Researcher: The target is a KTSC domain-containing protein from Sphingobacterium.

Target sequence: MDLNRTFEYHHQGHEIQFSVTYDPKTHSFNVVEDDNINYILSYNPATREWTSTEDPGPSISVDKLAQLVQKSFGVFV

Starting minibinder: SYNLSKRELIRAIEELLRIAREAGEVNLILFLENLRRKARSVSPSDERKIRGITEFLAAALKYYADDNPRIGRVLRRIERA

The predicted pose of the binder on its target:
Amino acid sequence: MDLNRTFEYHHQGHEIQFSVTYDPKTHSFNVVEDDNINYILSYNPATREWTSTEDPGPSISVDKLAQLVQKSFGVFV
Amino acid sequence: SYNLSKRELIRAIEELLRIAREAGEVNLILFLENLRRKARSVSPSDERKIRGITEFLAAALKYYADDNPRIGRVLRRIERA
Repeated sequence: MDLNRTFEYHHQGHEIQFSVTYDPKTHSFNVVEDDNINYILSYNPATREWTSTEDPGPSISVDKLAQLVQKSFGVFV
Repeated sequence: SYNLSKRELIRAIEELLRIAREAGEVNLILFLENLRRKARSVSPSDERKIRGITEFLAAALKYYADDNPRIGRVLRRIERA
């Protein structure tokens, strides 16, 4: 799917597999870690801030996750 | 098949922004403004990046095309390019 990307990231001795899907209707990313943890990552172009939902949220910092997502999709700053 | 120049891509995005604003599609407006910024920053000679942006645009437009015939027409134009 053109709107889905998968990648792995080594964090604190473990590999985390990310599956990230852009949702154009909500302008957000649905993130799944290791087929287990689900949350939403959002970018606000007006403030240029990345945020995520919590409990559950990312296992890595939001800033690092945003960097990985931007590399994977190539279209967001 | 997504073979737009940088200028054509930006023109398509600007047309879509007019459509999205008239339709009140707030999330599409946000998406298109960000994509326009990215498209403006890419060298006109970087055909791979231009195509990648165009393909991503087309994929997102599919989620709107059924509800908005004007978006559908732009999508088909991009797909034929």

All structures and binding outcomes here come from computational prediction, with none measured in a laboratory.

The first step is N34S/Y63F, in the binder's second and third helices. How does it fare?

Modeller: The pair is predicted to be very helpful, and this variant becomes the current lead. Ser34 rests against target Phe76 as the asparagine does, and Phe63 keeps the tyrosine's contacts with target Leu3, Pro24 and Lys25. Elsewhere, binder Phe31 now reaches Phe76, and binder Lys38 gains a hydrogen bond to the backbone of target Gly74. Trimming the side chains may let the surfaces settle closer, but this step cannot apportion the credit.

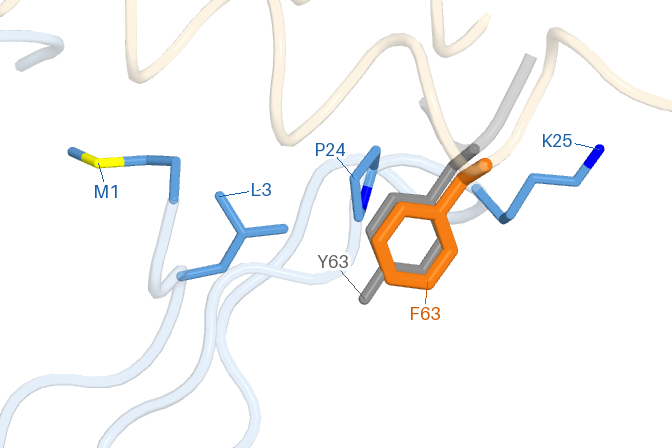
Y63F, with the old side chain in gray, the new one in orange, and target Met1, Leu3, Pro24 and Lys25 in blue. Each close-up shows one of several predicted models, with close polar atoms joined by dashes; the discussion ignores those that don't recur across predictions.

Researcher: What does A59V do in the third helix?

Modeller: It is predicted to be very harmful, so alanine stays. Ala59 lies against target Met1 and Leu3, whereas the valine variant cannot be placed reliably on the target. A branched side chain may simply need more room than this spot offers.

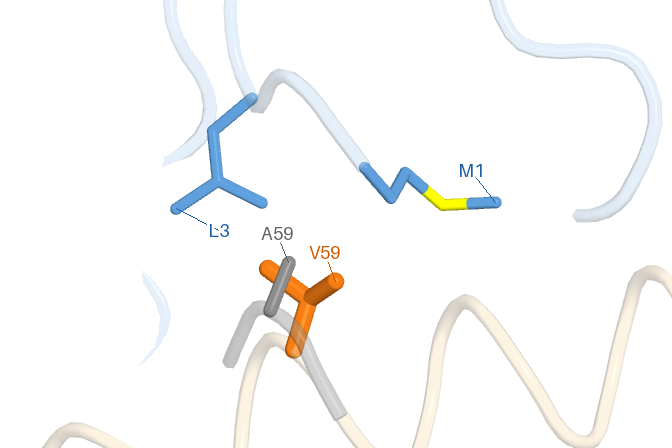
A59V beside target Met1 and Leu3.

Researcher: And Y64Q, further along that helix?

Modeller: The prediction is again strongly harmful, and Tyr64 is kept. The tyrosine lies against target Pro24 and Lys25 and hydrogen-bonds to the Pro24 backbone. With glutamine, no dependable binding arrangement emerges. Glutamine can form hydrogen bonds too, so the ring's broad surface and reach probably matter.

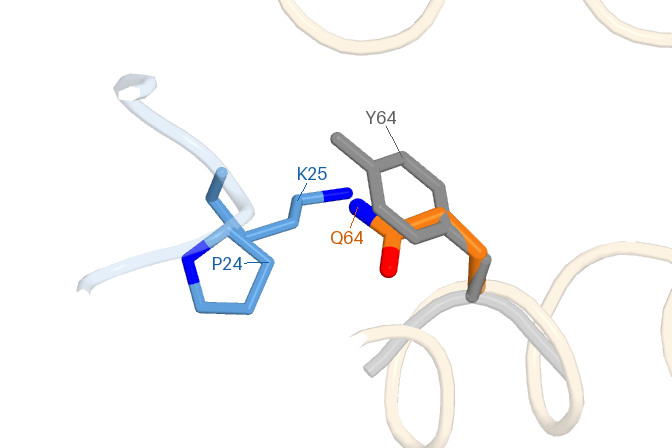
Y64Q overlaid on the earlier design's pose, with target Pro24 and Lys25.

Researcher: How about G52W, earlier in the third helix?

Modeller: That substitution is predicted to be harmful and is dropped. Gly52 only grazes target Val75, while tryptophan reaches target Arg5, Phe73 and Val75. The added contacts do not explain the loss, though accommodating such a large ring may cost more than it returns.

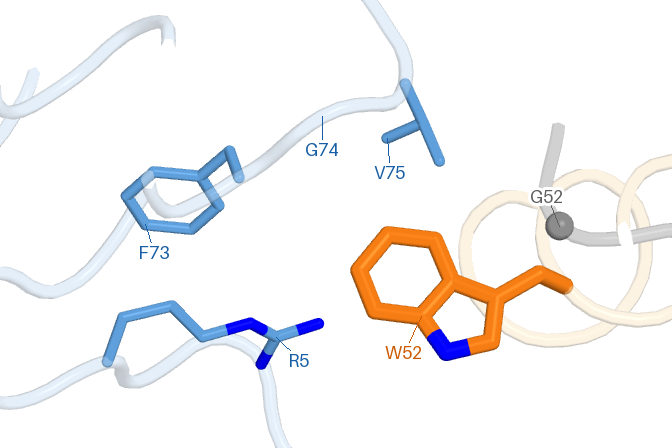
G52W with target Arg5, Phe73, Gly74 and Val75.

Researcher: Back in the second helix, what comes of S34E?

Modeller: A harmful effect is predicted, so the current lead keeps serine. Ser34 sits against target Phe76, but glutamate only brushes it and Val75, and binder Lys38 loses its hydrogen bond to target Gly74. A longer, charged side chain seems poorly suited to this close approach to a hydrophobic loop.

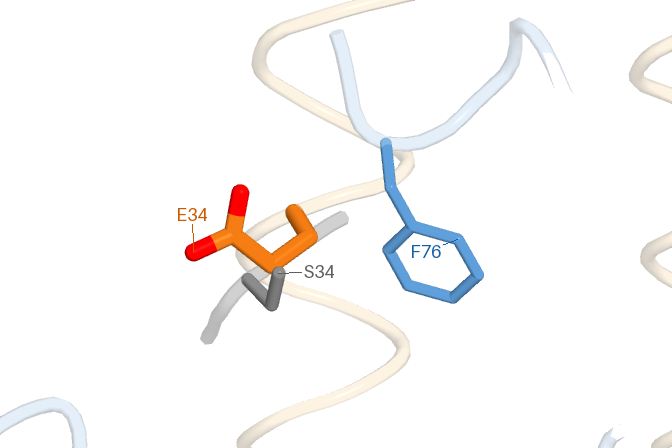
S34E next to target Phe76.

Researcher: What about its neighbour, with L35F?

Modeller: This one is predicted to be very harmful, and leucine remains. Leu35 touches target Phe76, and the phenylalanine variant has no trustworthy placement. Both side chains are hydrophobic, which suggests that the position needs leucine's particular shape.

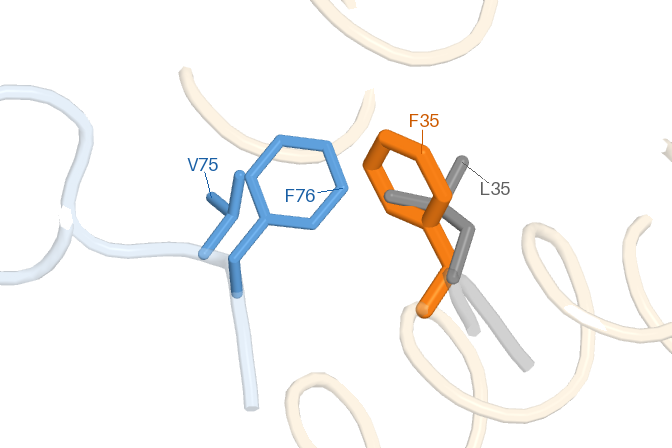
L35F near target Val75 and Phe76.

Researcher: F63I exchanges a ring for a branched chain in the third helix. What happens?

Modeller: The exchange is predicted to be strongly harmful and is set aside. Isoleucine still meets target Pro24 and Lys25, but loses the contact that Phe63 makes with target Leu3. The ring appears to bridge two target loops across a distance that isoleucine cannot span.

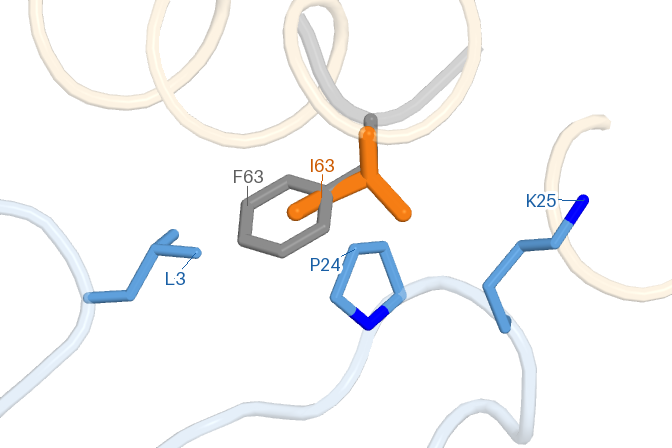
F63I with target Leu3, Pro24 and Lys25.

Researcher: And the double substitution K62V/F63D?

Modeller: Together they are predicted to be harmful, so neither carries forward. Binder Lys62 skims target Met1, while valine makes no consistent contact. Asp63 retains only target Lys25, giving up Leu3 and Pro24. Lost hydrophobic coverage is a plausible cause, although the two effects cannot be separated here.

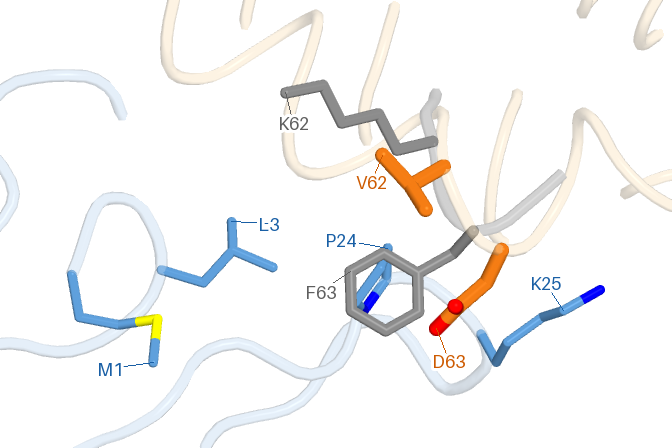
K62V/F63D with target Met1, Leu3, Pro24 and Lys25.

Researcher: How does G52E compare with the current lead?

Modeller: It is predicted to be helpful and takes over as the current lead. Glutamate rests against target Val75, which glycine hardly reaches. Its methylene groups can cover some hydrophobic surface without tryptophan's bulk, and it favors a helix more than glycine does. Either could contribute, and no salt bridge to the target appears.

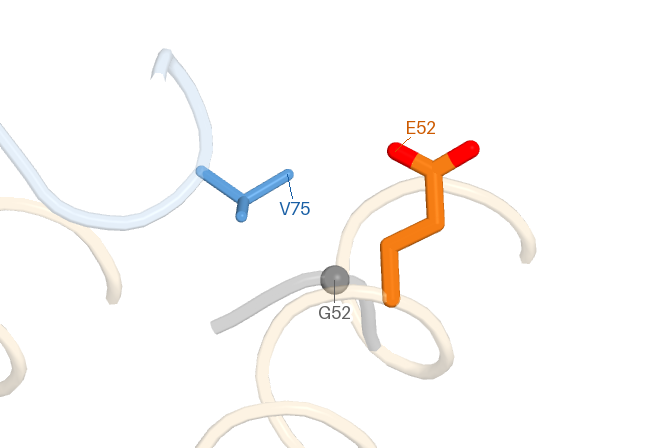
G52E beside target Val75.

Researcher: One helical turn along, what is the effect of F56M?

Modeller: It is very harmful in the prediction, so Phe56 stays. The ring contacts target Asp2, Leu3, Tyr22, Phe73, Val75 and Phe76, while methionine merely grazes Asp2, Leu3, Arg5 and Phe73. Binder Leu30 picks up target Pro45, but binder Leu35 loses Phe76, and binder Lys38 loses both Val75 and its hydrogen bond to Gly74. The ring probably anchors the target's C-terminal loop against the binder.

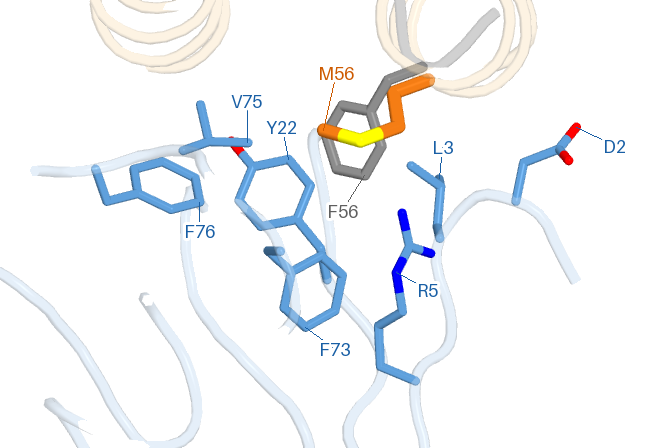
F56M among target Asp2, Leu3, Arg5, Tyr22, Phe73, Val75 and Phe76.

Researcher: What does L30Q do in the second helix?

Modeller: Glutamine is predicted to be very harmful here and is not adopted. Both side chains lie against target His27, so the contacts alone do not account for the result. A polar amide may be a poorer partner for the histidine ring than leucine's hydrocarbon surface.

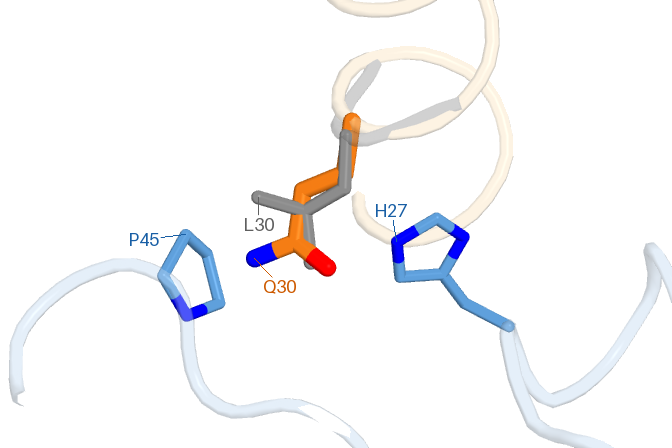
L30Q with target His27 and Pro45.

Researcher: And L30F at the same position?

Modeller: That step is predicted to be harmful, leaving Leu30 in place. Phenylalanine keeps target His27 and adds target Pro45, yet the extra contact brings no net benefit. Being hydrophobic seems insufficient here, and leucine's shape may fit better than a flat ring.

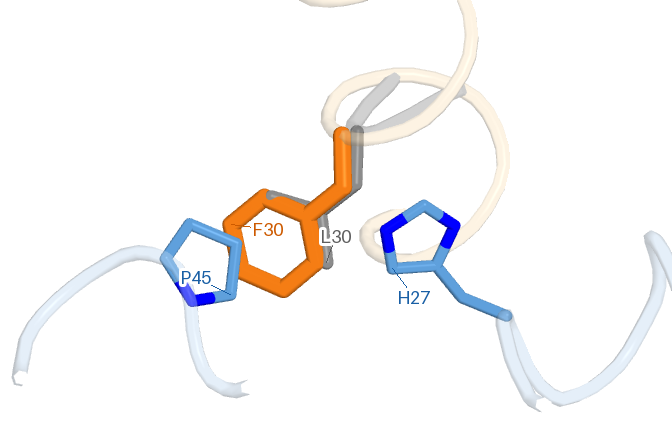
L30F beside target His27 and Pro45.

Researcher: N27P puts a proline early in the second helix. How does it do?

Modeller: The substitution is predicted to be helpful and joins the current lead. Asn27 contacts target Lys25, Thr26 and His27 and hydrogen-bonds to the Lys25 backbone. Proline keeps only the packing against Lys25 and Thr26, so the contacts do not explain the gain. Proline is often well tolerated near a helix's start, and its rigidity may steady this edge of the interface.

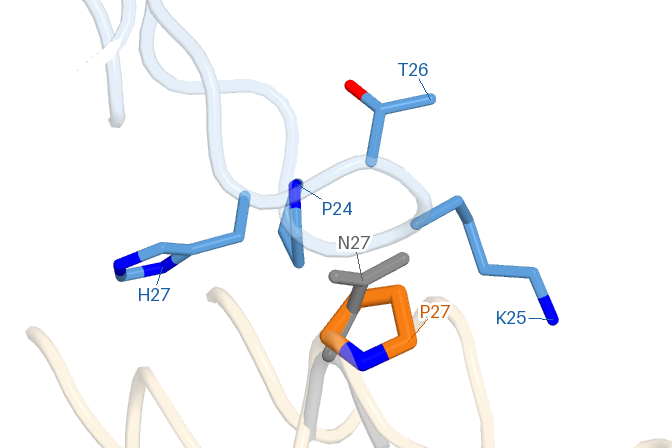
N27P with target Pro24, Lys25, Thr26 and His27.

Researcher: What about L35P, a proline further into that helix?

Modeller: There it is predicted to be very harmful, and Leu35 is retained. Leucine meets target Phe76, whereas the variant yields no reliable complex. Within a helix, proline removes a backbone hydrogen bond, so it may distort the binder as well as take away leucine's hydrophobic surface.

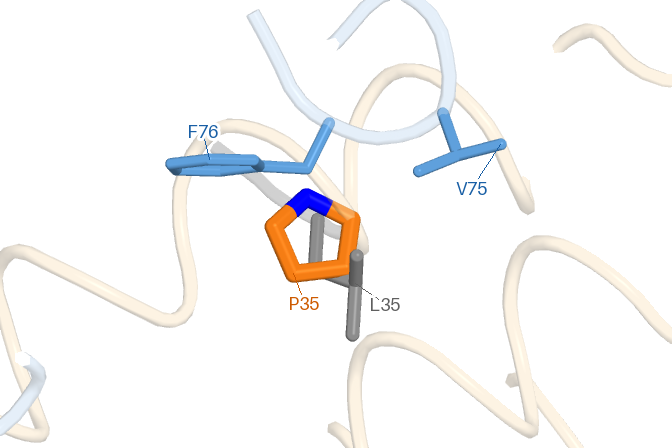
L35P overlaid on the earlier design's pose, with target Val75 and Phe76.

Researcher: S34N restores the starting residue. What follows?

Modeller: The reversal is predicted to be strongly harmful, so serine stays. In the current lead, Ser34 both touches target Phe76 and hydrogen-bonds to its backbone. Asparagine lacks that bond and only skims target His27 and Phe76. This isolates a contribution from serine, at least in this background, probably because its short side chain sets a hydroxyl at a suitable distance.

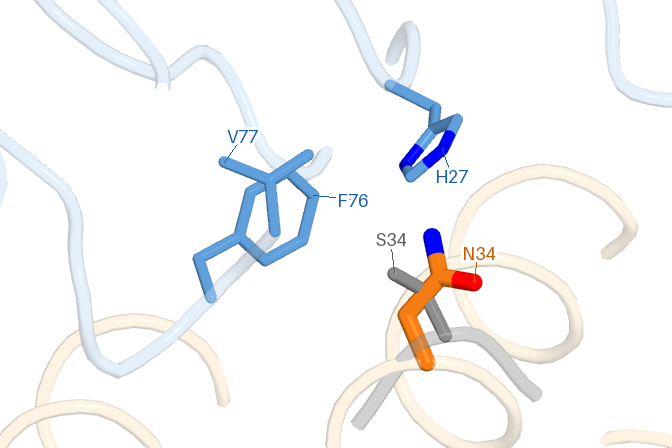
S34N near target His27, Phe76 and Val77.

Researcher: In the third helix, how does Y64E fare?

Modeller: A very harmful result is predicted, and the current lead stands. Tyr64's contacts with target Pro24 and Lys25, including the backbone hydrogen bond, disappear. Glutamate hydrogen-bonds to target Tyr22 and His27 and rests against the latter, but the binder sits differently on the target. Those bonds thus belong to another arrangement, and apparently do not make up for the tyrosine.

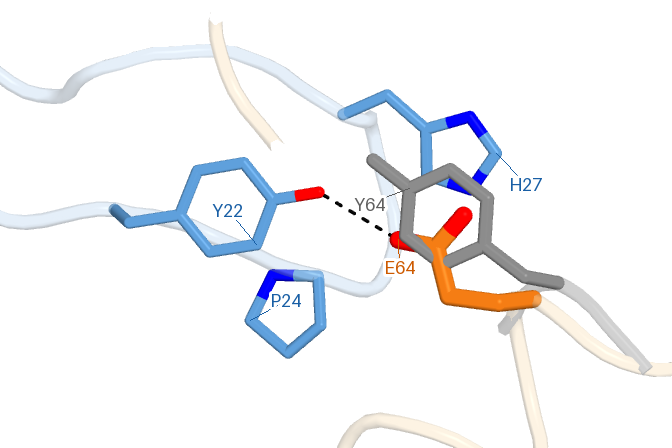
Y64E with target Tyr22, Pro24 and His27, the old binder overlaid on the new pose.

Researcher: What happens with a smaller side chain in the second helix, L30S?

Modeller: It is predicted to be very harmful and is discarded. Serine still touches target His27, but binder Ser34 loses its hydrogen bond to target Phe76. Taken with glutamine and phenylalanine, this suggests that a medium-sized aliphatic side chain best seats this part of the helix.

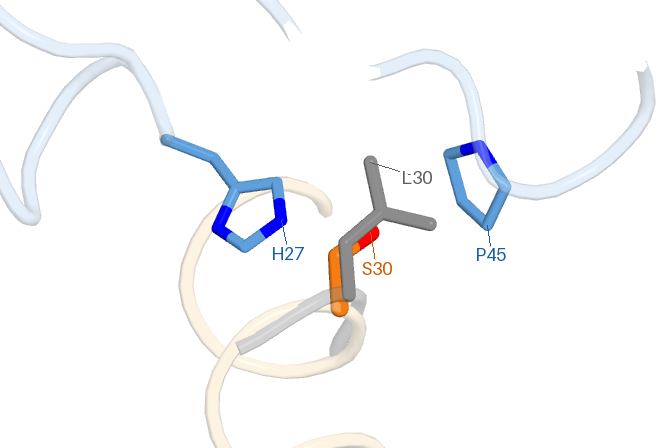
L30S with target His27 and Pro45.

Researcher: And L28A, close by?

Modeller: The prediction is strongly harmful, so Leu28 remains. Leucine has just a glancing contact with target Pro24. With alanine the binder docks differently, and the new side chain grazes target Tyr22. Such light contacts explain little, and leucine may instead support the binder's own helical packing.

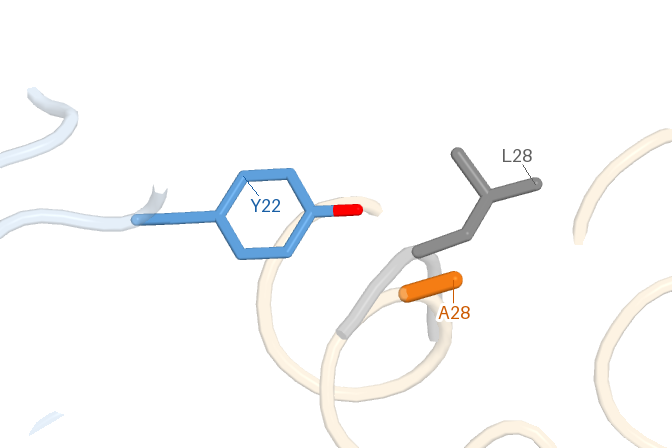
L28A with target Tyr22, the old binder overlaid on the new pose.

Researcher: What does F56L do in the third helix?

Modeller: Leucine is predicted to be very harmful, and Phe56 is kept. The ring gathers target Leu3, Tyr22, Phe73, Val75 and Phe76 around it, while the leucine variant finds no convincing placement. As with methionine, a nonaromatic hydrophobic side chain seems unable to fill this aromatic-rich site.

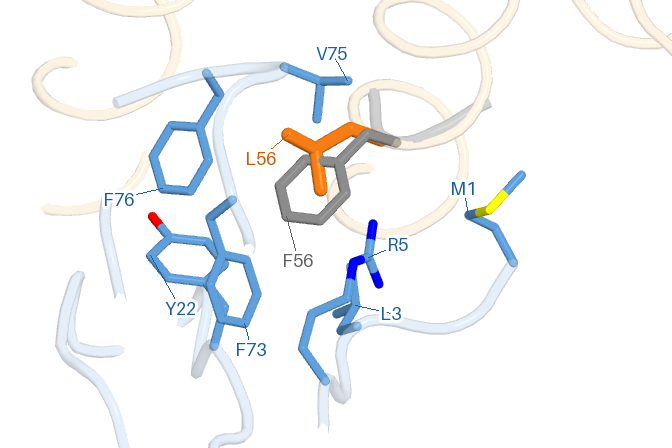
F56L overlaid on the earlier design's pose, with target residues including Leu3, Tyr22, Phe73, Val75 and Phe76.

Researcher: Which design ranks best overall?

Modeller: The one carrying N27P/N34S/G52E/Y63F. It is predicted to be far better than the start, and its interface is modelled with confidence.

Final sequence: SYNLSKRELIRAIEELLRIAREAGEVPLILFLESLRRKARSVSPSDERKIREITEFLAAALKFYADDNPRIGRVLRRIERA

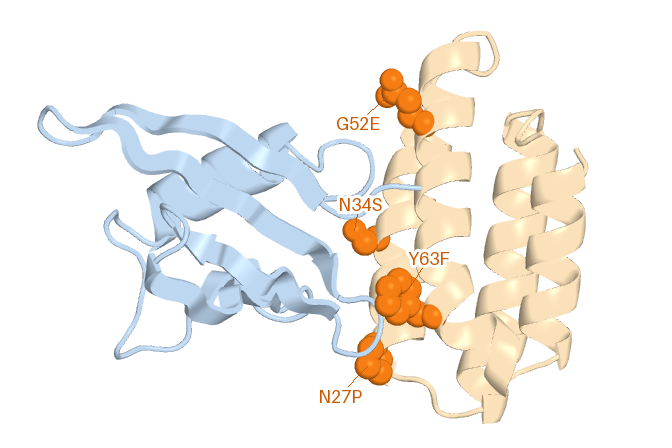
The whole final complex, with the target in pale blue, the binder in pale orange, and side chains that differ from the start as orange spheres.

Researcher: What does this target want from a binder?

Modeller: The predictions favor an aromatic face on the binder's third helix. Phe56 occupies the hydrophobic site between target Leu3, Tyr22 and the C-terminal loop, Phe63 spans target Leu3, Pro24 and Lys25, and Tyr64 adds a hydrogen bond to the Pro24 backbone. Whether phenylalanine beats tyrosine at binder position 63 remains unresolved. Alongside these rings, they favor a small alanine at 59 and glutamate at 52, against target Val75.

On the binder's second helix, they favor proline at 27, leucines at 28, 30 and 35, and a serine at 34 that can hydrogen-bond to the target's Phe76 backbone. Binder Phe31 and Lys38 also contact that loop, though no step varies them.

They disfavor nonaromatic replacements at binder positions 56, 63 and 64, added bulk at 30, 34, 35 or 59, tryptophan at 52, polar residues at 30, alanine at 28 and proline at 35. Across these variants, a well-fitting side chain appears to matter more than one that touches more of the target.